# Nanobody substitutions at the interface with anti-sigma F factor

The target is the anti-sigma F factor of Protochlamydia, or possibly one domain of it. The site is a helical surface bordered by loops, mixing hydrophobic and charged side chains. The binder is a 121-residue nanobody. All structures and binding effects described here are computed by a predictive model, and none is measured.

Target sequence: MHKKTFSASLASLHGMLEFIQAYGQKKSIDTFVLNKIILAAEEALVNIIHYGYPEKNGTIEITCEEPGRKPGIRILIKDQGIPFNPVEKAPSGKDYNPEELKVGGYGIYIFVGIMDRVEYRRRDEGNILSLIKYL

Starting nanobody: QVQLVESGGGLVQAGGSLRLSCAASGFDSDVWRMEWYRQAPGKEREGVAIIGHSGHGTRYADSVKGRFTISRDNAKNTVYLQMNSLKPEDTAVYYCNVILLSEDEPPKGYWGQGTQVTVSA

Co-folded model of the target and the binder:
């Protein structure tokens, strides 16, 4: 189990992604799959930094672990920002194809289309976002 | 002012290679994401490749996977697209798109003017 706390800031973004990448490499996740997971994680973290902390103060705790008995990666992203559920705030995605790139950003559709499960809950005055990819 | 300088397009025979570059400058913020798009005559603009801030967060269109490689040099805020095993259907104007992050405003995107890639049979 790997857990680390970062300032919720753009300055910490590279470190957050390196932390996730190091875990994925240690678990021998295929490079192409890991690169997509990192892109999904980046989208989620950027959104938390910009929309979860409008007053620009706070932390993000990242946990990387196995998702129970199945091989894979679970990335838990915890923050104490305002309520921010990226699943509810995504544009309607009826025409979205997760295997196609689109003009402009599609935050929720990037990480939902890459990850096998995306779960959100609000608990104890904070947000918990779970990104799960099975191998 | 934000400037994007695209280069590396040209005429190439099928099976050949080209390397596109897009250098971003003229801003006080970090380039979060760099992207390549392309538009063939009579078609809609489509995404080709994305690279995130880390340089290892990447995604490719299925039509170019295995043939194209996106990379970036963060010190130069420059994105590259190495295009190998080119096919006539890769003929298009290729556009660079960059997304800037700053502490004070939402992410903002900028487009280059495009560079022509022509692949002959």
């Amino acid at each position: 189990m790997h857990k680390k706390t970062f300032s919720a800031s753009l300055a910490s973004l590279h470190g957050m992604l390196e932390f996730i990448q190091a875990y994925g490499q240690k678990k021998s996740i295929d490079t192409f799959v890991l690169n997509k997971i990192i892109l999904a994680a980046e989208e989620a973290l950027v959104n938390i930094i910009h929309y979860g902390y409008p007053e620009k103060n706070g932390t993000i705790e990242i946990t990387c672990e196995e998702p129970g008995r199945k091989p894979g990666i679970r990335i838990l992203i915890k923050d104490q920002g305002i309520p921010f559920n990226p699943v509810e705030k995504a544009p309607s995605g009826k025409d979205y194809n997760p295997e196609e790139l689109k003009v402009g950003g599609y935050g929720i559709y990037i990480f939902v289309g890459i990850m096998d499960r995306v779960e959100y809950r609000r608990r104890d005055e904070g947000n918990i976002l779970s990104l799960i990819k099975y191998l | 002012q934000v400037q994007l300088v695209e280069s590396g397009g040209g005429l190439v025979q099928a099976g050949g290679s080209l390397r596109l570059s897009c250098a971003a400058s003229g801003f006080d913020s970090d380039v979060w994401r760099m992207e390549w798009y392309r538009q063939a005559p009579g078609k809609e603009r489509e995404g080709v490749a994305i690279i995130g801030h880390s340089g290892h967060g990447t995604r490719y269109a299925d039509s170019v996977k295995g043939r194209f490689t996106i990379s970036r040099d963060n010190a130069k805020n420059t994105v590259y697209l190495q295009m190998n095993s080119l096919k006539p259907e890769d003929t298009a104007v290729y556009y660079c798109n960059v997304i800037l992050l700053s502490e004070d405003e939402p992410p903002k995107g900028y487009w280059g003017q495009g560079t022509q890639v022509t692949v002959s049979a």

Numbering is sequential along each chain and follows no antibody scheme. Residues belong to the binder unless marked as the target's. Each variant is built on and compared with the baseline, the best design up to that point.

At the start, Arg33 forms a salt bridge with target Glu43, and Trp32 rests on target Glu43 and Val46. In the CDR2 loop, Ile50 packs against target Leu39 and Leu101, while CDR3 reaches target Val46 and His50.

## CDR2 and the helical surface

In variant 1, Val48Leu + Gly52Phe + Ser102Ile sharply lowers predicted binding. The model cannot place the binder with confidence. Gly52 lies close to target Leu39 and Glu42, where a phenyl ring may not fit, although the other substitutions could also contribute.

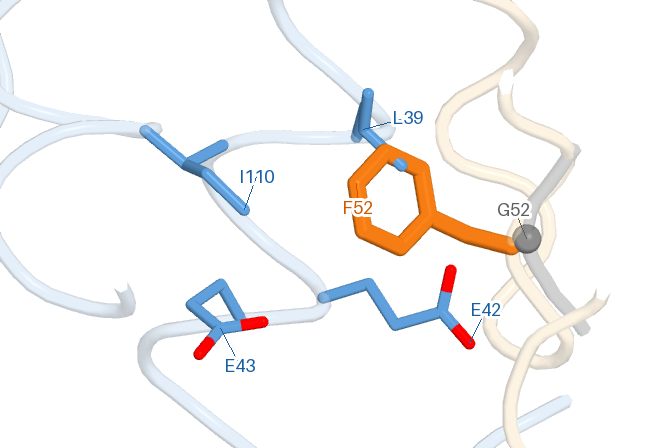
Gly52Phe, overlaid on the earlier pose, near target Leu39, Glu42 and Glu43, with the old side chain gray, the new one orange and target residues blue. Only one of the repeated predictions is pictured each time, with dashes for its possible hydrogen bonds; the text goes by what most predictions agree on, which may be fewer bonds.

The Ile50Tyr + His53Tyr + Pro106Met complex (variant 2) is predicted to bind far less tightly than the baseline. Again no reliable pose emerges. Ile50 and His53 already contact the target, the latter at its Leu13 and Glu42, so larger rings may crowd this surface.

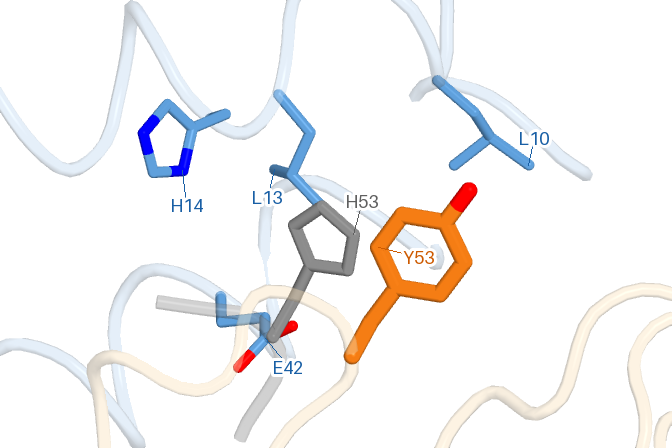
His53Tyr beside target Leu10, Leu13, His14 and Glu42.

Owing to Gly52Ser + Ser54Asn + Pro107Gln (variant 3), the modelled complex weakens greatly. All three original residues only graze the target, and without a dependable new pose the contacts offer no explanation.

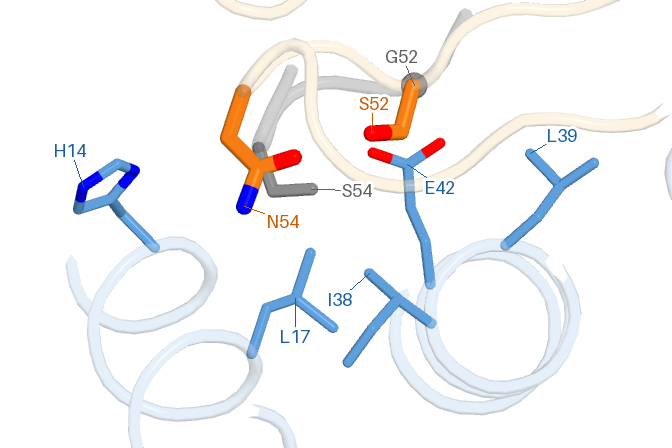
Ser54Asn and Gly52Ser near target His14, Leu17, Leu39 and Glu42.

## The CDR3 tip and the surface around target Tyr51

For Ser54Phe + Asp104Tyr + Pro107Gly (variant 4), predicted binding is improved. Phe54 covers target Leu13, His14 and Leu17, which serine scarcely engaged. Tyr104 lies against target Asn47 and Tyr51, whereas aspartate had no steady partner, and Gly107 makes only marginal contact. The pose shifts and Trp32 loses its packing. The surface buried by the two rings plausibly explains the gain, and all three substitutions enter the baseline.

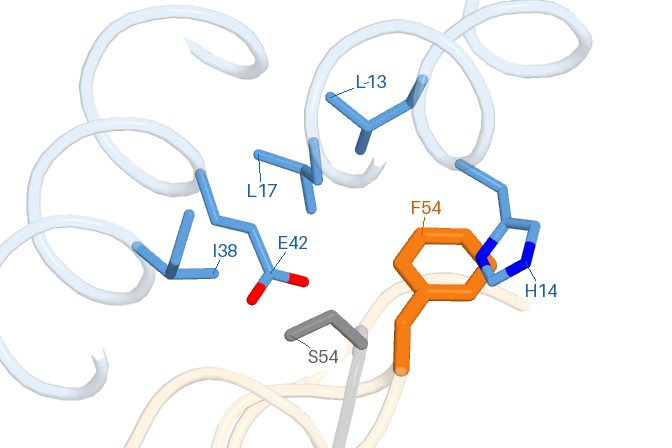
Ser54Phe beside target Leu13, His14 and Leu17.

Variant 5 alters the binder by Gly52Leu + Glu103Met + Tyr104Asn, and its predicted grip is greatly loosened. Leu52 meets target Leu39 and Glu42, and Met103 meets target His50 and Tyr51. Asn104, however, loses the ring's contacts, and hydrogen bonds from His56 and Thr58 to target Gln21 and Asn35 disappear. Added bulk at 52 may disturb CDR2.

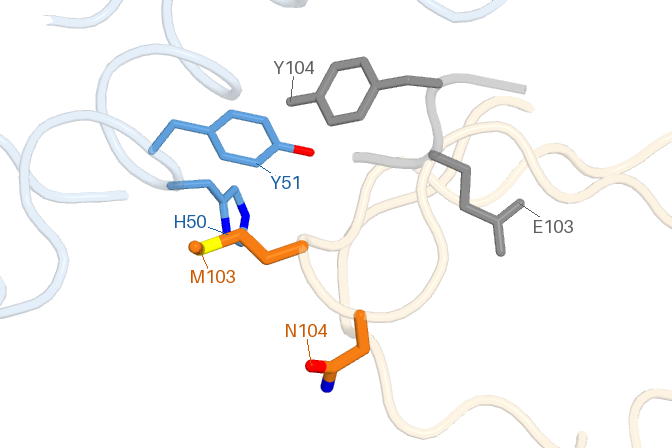
Tyr104Asn and Glu103Met near target His50 and Tyr51, with the old binder overlaid on the new pose.

In variant 6, Ile99His + Ser102Tyr + Tyr104Phe raises predicted binding. Tyr102 still packs against target His50, though serine's backbone hydrogen bond is gone. Phe104 moves onto target Val46, and His99 has no steady contact. Trp32 now touches target Leu13 and Val46 and hydrogen-bonds to target Glu42, so the benefit may be partly indirect. This variant becomes the baseline.

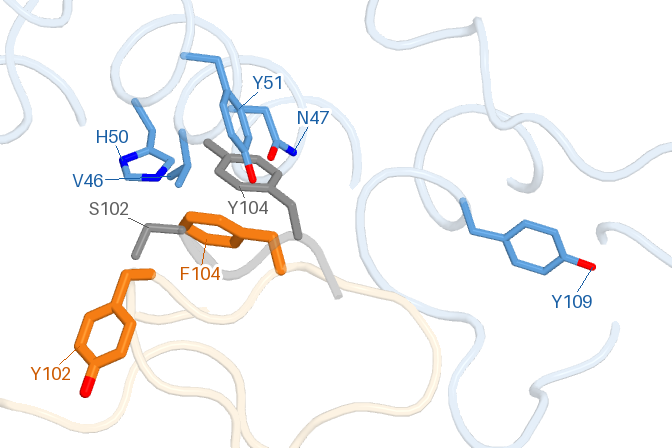
Tyr104Phe and Ser102Tyr near target Val46, His50 and Tyr51.

The Ile50Leu + His53Leu + Phe104Asp complex (variant 7) is expected to bind less tightly than the baseline. Leu50 keeps isoleucine's partners, and Leu53 keeps the backbone hydrogen bond to target Glu42. Asp104 leaves target Val46 for target Tyr109, and Trp32 loses its recent contacts. Replacing a hydrophobic ring with a charge is one likely cost.

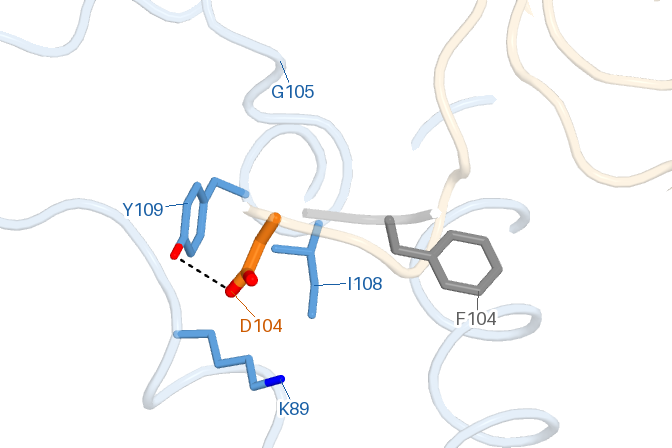
Phe104Asp near target Lys89, Ile108 and Tyr109, with the old binder overlaid on the new pose.

With Ile50Val + Glu103Leu + Phe104Tyr (variant 8), the modelled complex stays about as strong as before. In a shifted pose, Leu103 packs among target Asn47, Pro86, Ile108, Tyr109 and Phe111, where glutamate had no steady contact. Tyr104 reaches target Tyr51, Phe84 and Lys89. These gains may be offset as Trp32 disengages and the shorter Val50 trades target Leu101 for target Tyr106. The baseline is retained.

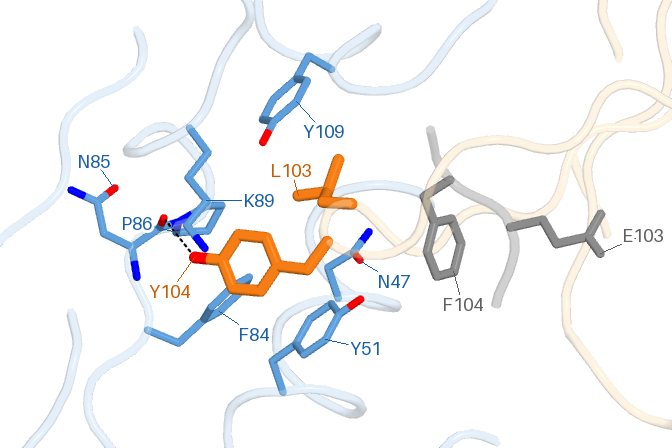
Phe104Tyr and Glu103Leu among target Asn47, Tyr51, Phe84, Pro86 and Tyr109, with the old binder overlaid on the new pose.

For Ile50Ser + Ile51Met + Phe104Ser (variant 9), predicted binding is much weakened. The pose changes, both serines only brush the target, and Met51 remains peripheral. The loss of hydrophobic packing on target Leu39, Leu101 and Val46 is a probable cause.

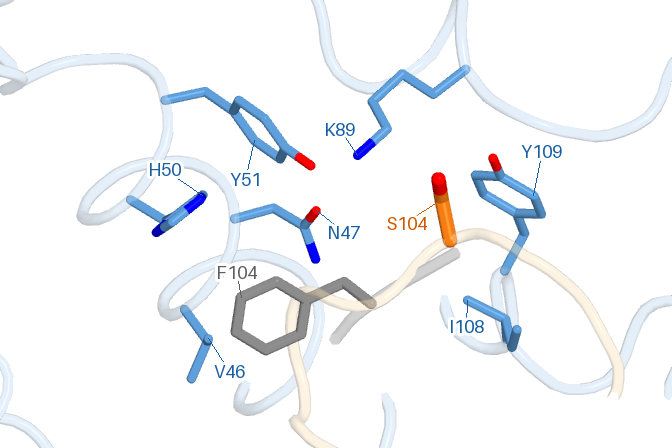
Phe104Ser near target Val46, Lys89 and Ile108.

## CDR2 around target Leu17 and Glu42

Variant 10 alters the binder by Gly52Ser + His53Ile + Gly109Asn, and its predicted hold is greatly loosened. Ile53 keeps the backbone bond to target Glu42 and adds packing there, while Ser52 and Asn109 make little contact. Trp32 disengages, but it also does so in variant 8 without a net penalty, so the contacts leave the size of this loss unexplained.

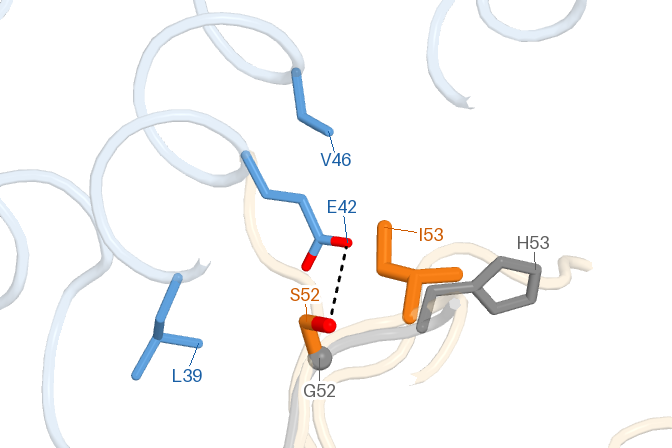
His53Ile and Gly52Ser near target Leu39, Glu42 and Val46.

In variant 11, Ile50Leu + Phe54Tyr + Phe104Asp lowers predicted binding. Leu50 and Tyr54 preserve their predecessors' packing, and Tyr54 adds a backbone bond to target Glu42. Asp104 leaves target Val46 and finds little else. Variant 7 shares Ile50Leu + Phe104Asp and also declines, casting suspicion on that pair.

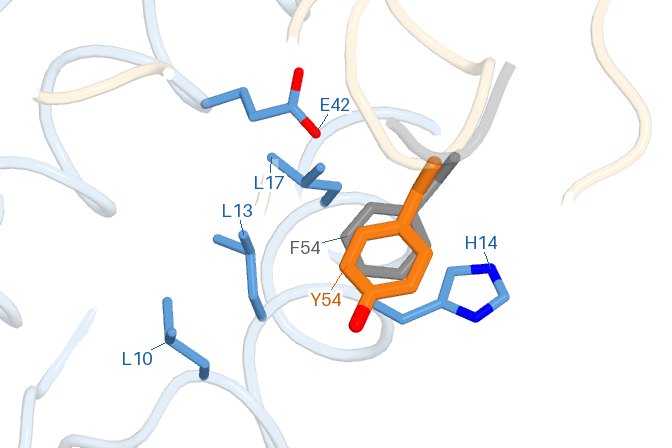
Phe54Tyr beside target Leu13, His14, Leu17 and Glu42.

The Gly47Ala + Phe54Val + Tyr102Pro complex (variant 12) is predicted to bind less tightly than the baseline. Val54 retains the ring's partners. Framework Ala47 touches target Leu101 but lacks glycine's backbone hydrogen bond to it. Pro102 exchanges target His50 for target Val46 and Asn47, and Phe104 loses its packing. The missing bond or proline's constraint on CDR3 could be responsible.

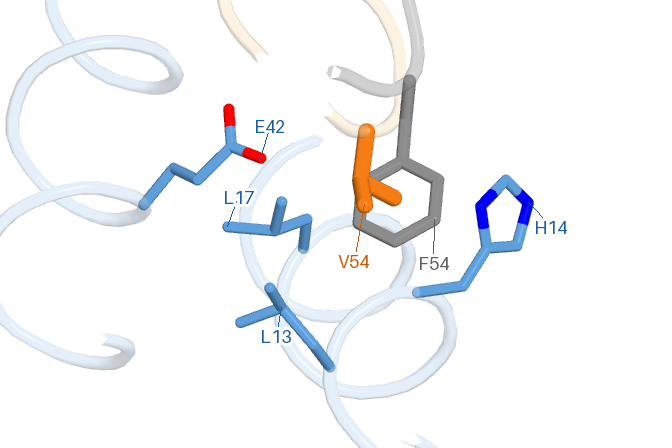
Phe54Val beside target Leu13, His14, Leu17 and Glu42.

## Both loops across the site

Owing to Ile50Leu + Phe54Gly + Phe104Tyr (variant 13), the modelled complex weakens greatly. Gly54 has no side chain to cover target Leu13 and Leu17, and Leu50 loses target Leu101. His56 gains contacts with target His14 and Leu17, apparently without compensating. Tyr104, here next to Glu103, packs only on target Ile108.

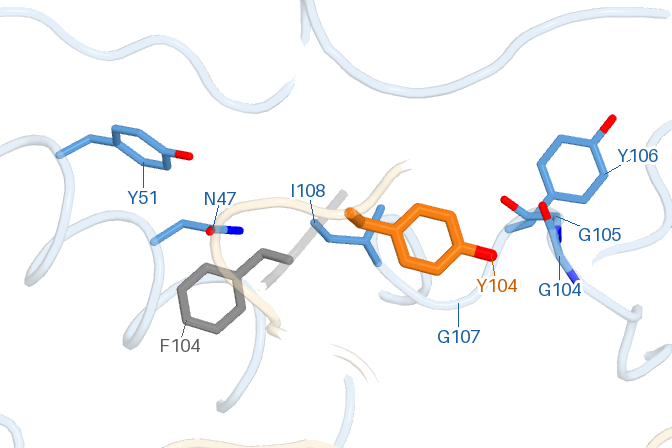
Phe104Tyr near target Tyr51, Gly107 and Ile108.

For Gly52Ser + Phe104Pro + Gly109Asn (variant 14), predicted binding is weakened. Ser52 hydrogen-bonds to target Glu42 in a shifted pose, but neither Pro104 nor Asn109 has a steady partner, and Trp32 disengages. The new bond seemingly cannot make up for the lost aromatic packing.

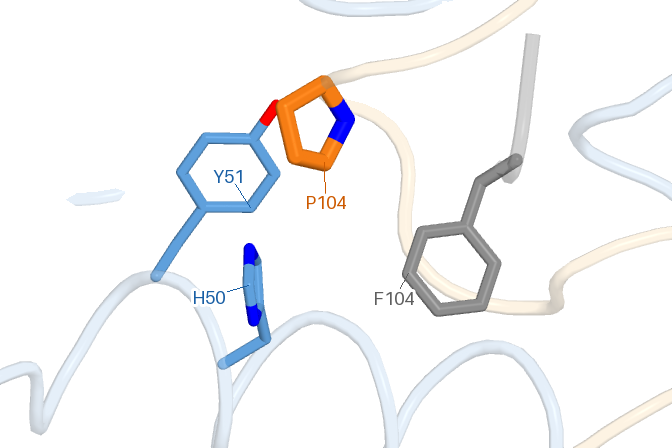
Phe104Pro near target His50 and Tyr51, with the old binder overlaid on the new pose.

Variant 15 alters the binder by Phe54Thr + Glu103Leu + Phe104Tyr, and its predicted grip is tightened. Thr54 keeps the packing on target Leu13 and Leu17 and bonds to target Glu42 through both hydroxyl and backbone. The pose shifts and Trp32 lets go, while Leu103 and Tyr104 take up the contacts seen in variant 8, including backbone bonds to target Asn47 and Tyr51. Because that variant only matches the baseline, the difference presumably comes from gaining Thr54, keeping Ile50, or both. All three substitutions are carried forward.

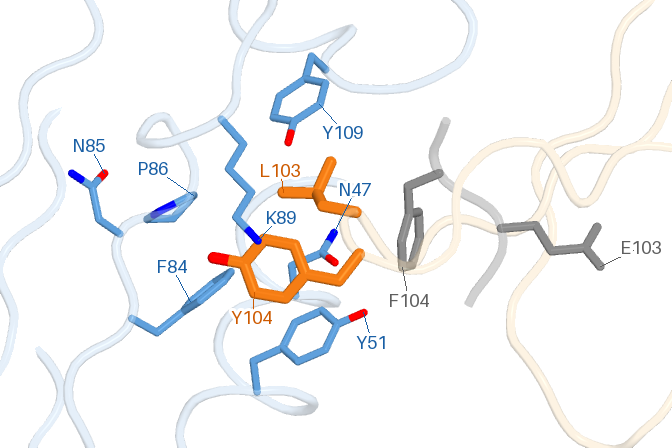
Phe104Tyr and Glu103Leu among target Asn47, Tyr51, Phe84, Pro86 and Tyr109, with the old binder overlaid on the new pose.

In variant 16, Thr54Arg + Leu101Tyr + Tyr102Arg lowers predicted binding. Arg54 touches only target His14, giving up the bonds to target Glu42. Arg102 abandons the ring's packing on target Val46, His50 and Tyr51. Tyr101 reaches target Leu10, but the pose moves and the backbone bonds from positions 101 and 103 to target Asn47 are lost. Long, charged side chains appear ill suited to these largely hydrophobic patches.

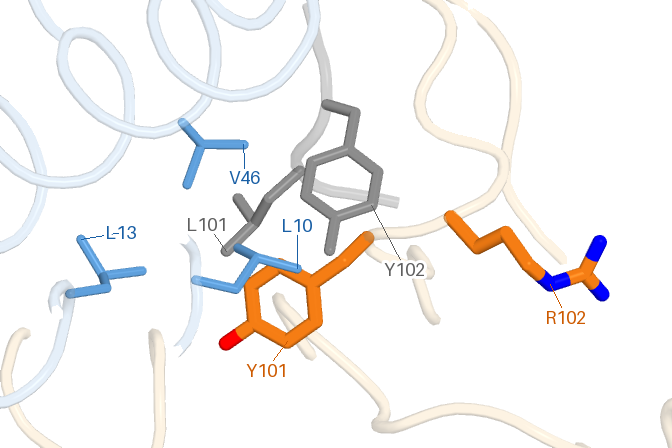
Leu101Tyr and Tyr102Arg near target Leu10, Leu13 and Val46, with the old binder overlaid on the new pose.

The Ile50Val + Leu100His + Tyr102Asn complex (variant 17) is expected to bind less tightly than the baseline. Val50 no longer reaches target Leu101, and position 100 remains peripheral. Asn102 replaces broad aromatic packing with a hydrogen bond to target Tyr51, while Leu103 slips off target Pro86. Reduced hydrophobic coverage is a plausible cause.

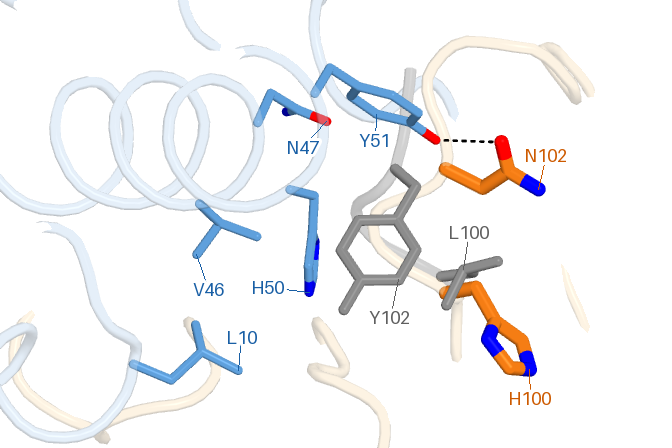
Tyr102Asn and Leu100His near target Val46, Asn47, His50 and Tyr51.

## The interface as a whole

The best design is variant 15, which has a confidently modelled interface and is predicted to bind far better than the starting nanobody. It carries Ser54Thr + Ile99His + Ser102Tyr + Glu103Leu + Asp104Tyr + Pro107Gly.

Final nanobody: QVQLVESGGGLVQAGGSLRLSCAASGFDSDVWRMEWYRQAPGKEREGVAIIGHTGHGTRYADSVKGRFTISRDNAKNTVYLQMNSLKPEDTAVYYCNVHLLYLYEPGKGYWGQGTQVTVSA

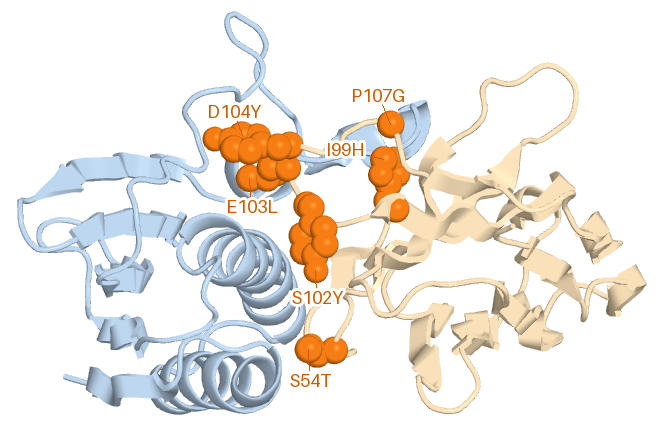
The final complex, with the target pale blue, the binder pale orange and side chains that differ from the start as orange spheres.

The predictions favor a hydrophobic and aromatic CDR3 tip. Leu101 and Tyr102 cover target Val46, with the ring extending to target His50 and Tyr51. Leu103 fills the patch around target Pro86, Ile108, Tyr109 and Phe111, and Tyr104 lies against target Tyr51, Phe84 and Lys89. Backbone bonds to target Asn47 and Tyr51 support this arrangement.

In CDR2, they favor isoleucine at 50 against target Leu39 and Leu101, glycine at 52 and histidine at 53. Position 54 suits a side chain that covers target Leu13 and Leu17, with threonine also bonding to target Glu42. The best design keeps the Arg33 salt bridge to target Glu43, the Gly47 backbone bond to target Leu101, and the Thr58 bonds to target Asn35 and Lys36.

The predictions disfavor variants that replace Gly52 or His53, put glycine or arginine at 54, or remove the aromatic ring at 102 or 104. Since every variant combines several substitutions, these preferences are inferred from patterns and are not isolated effects.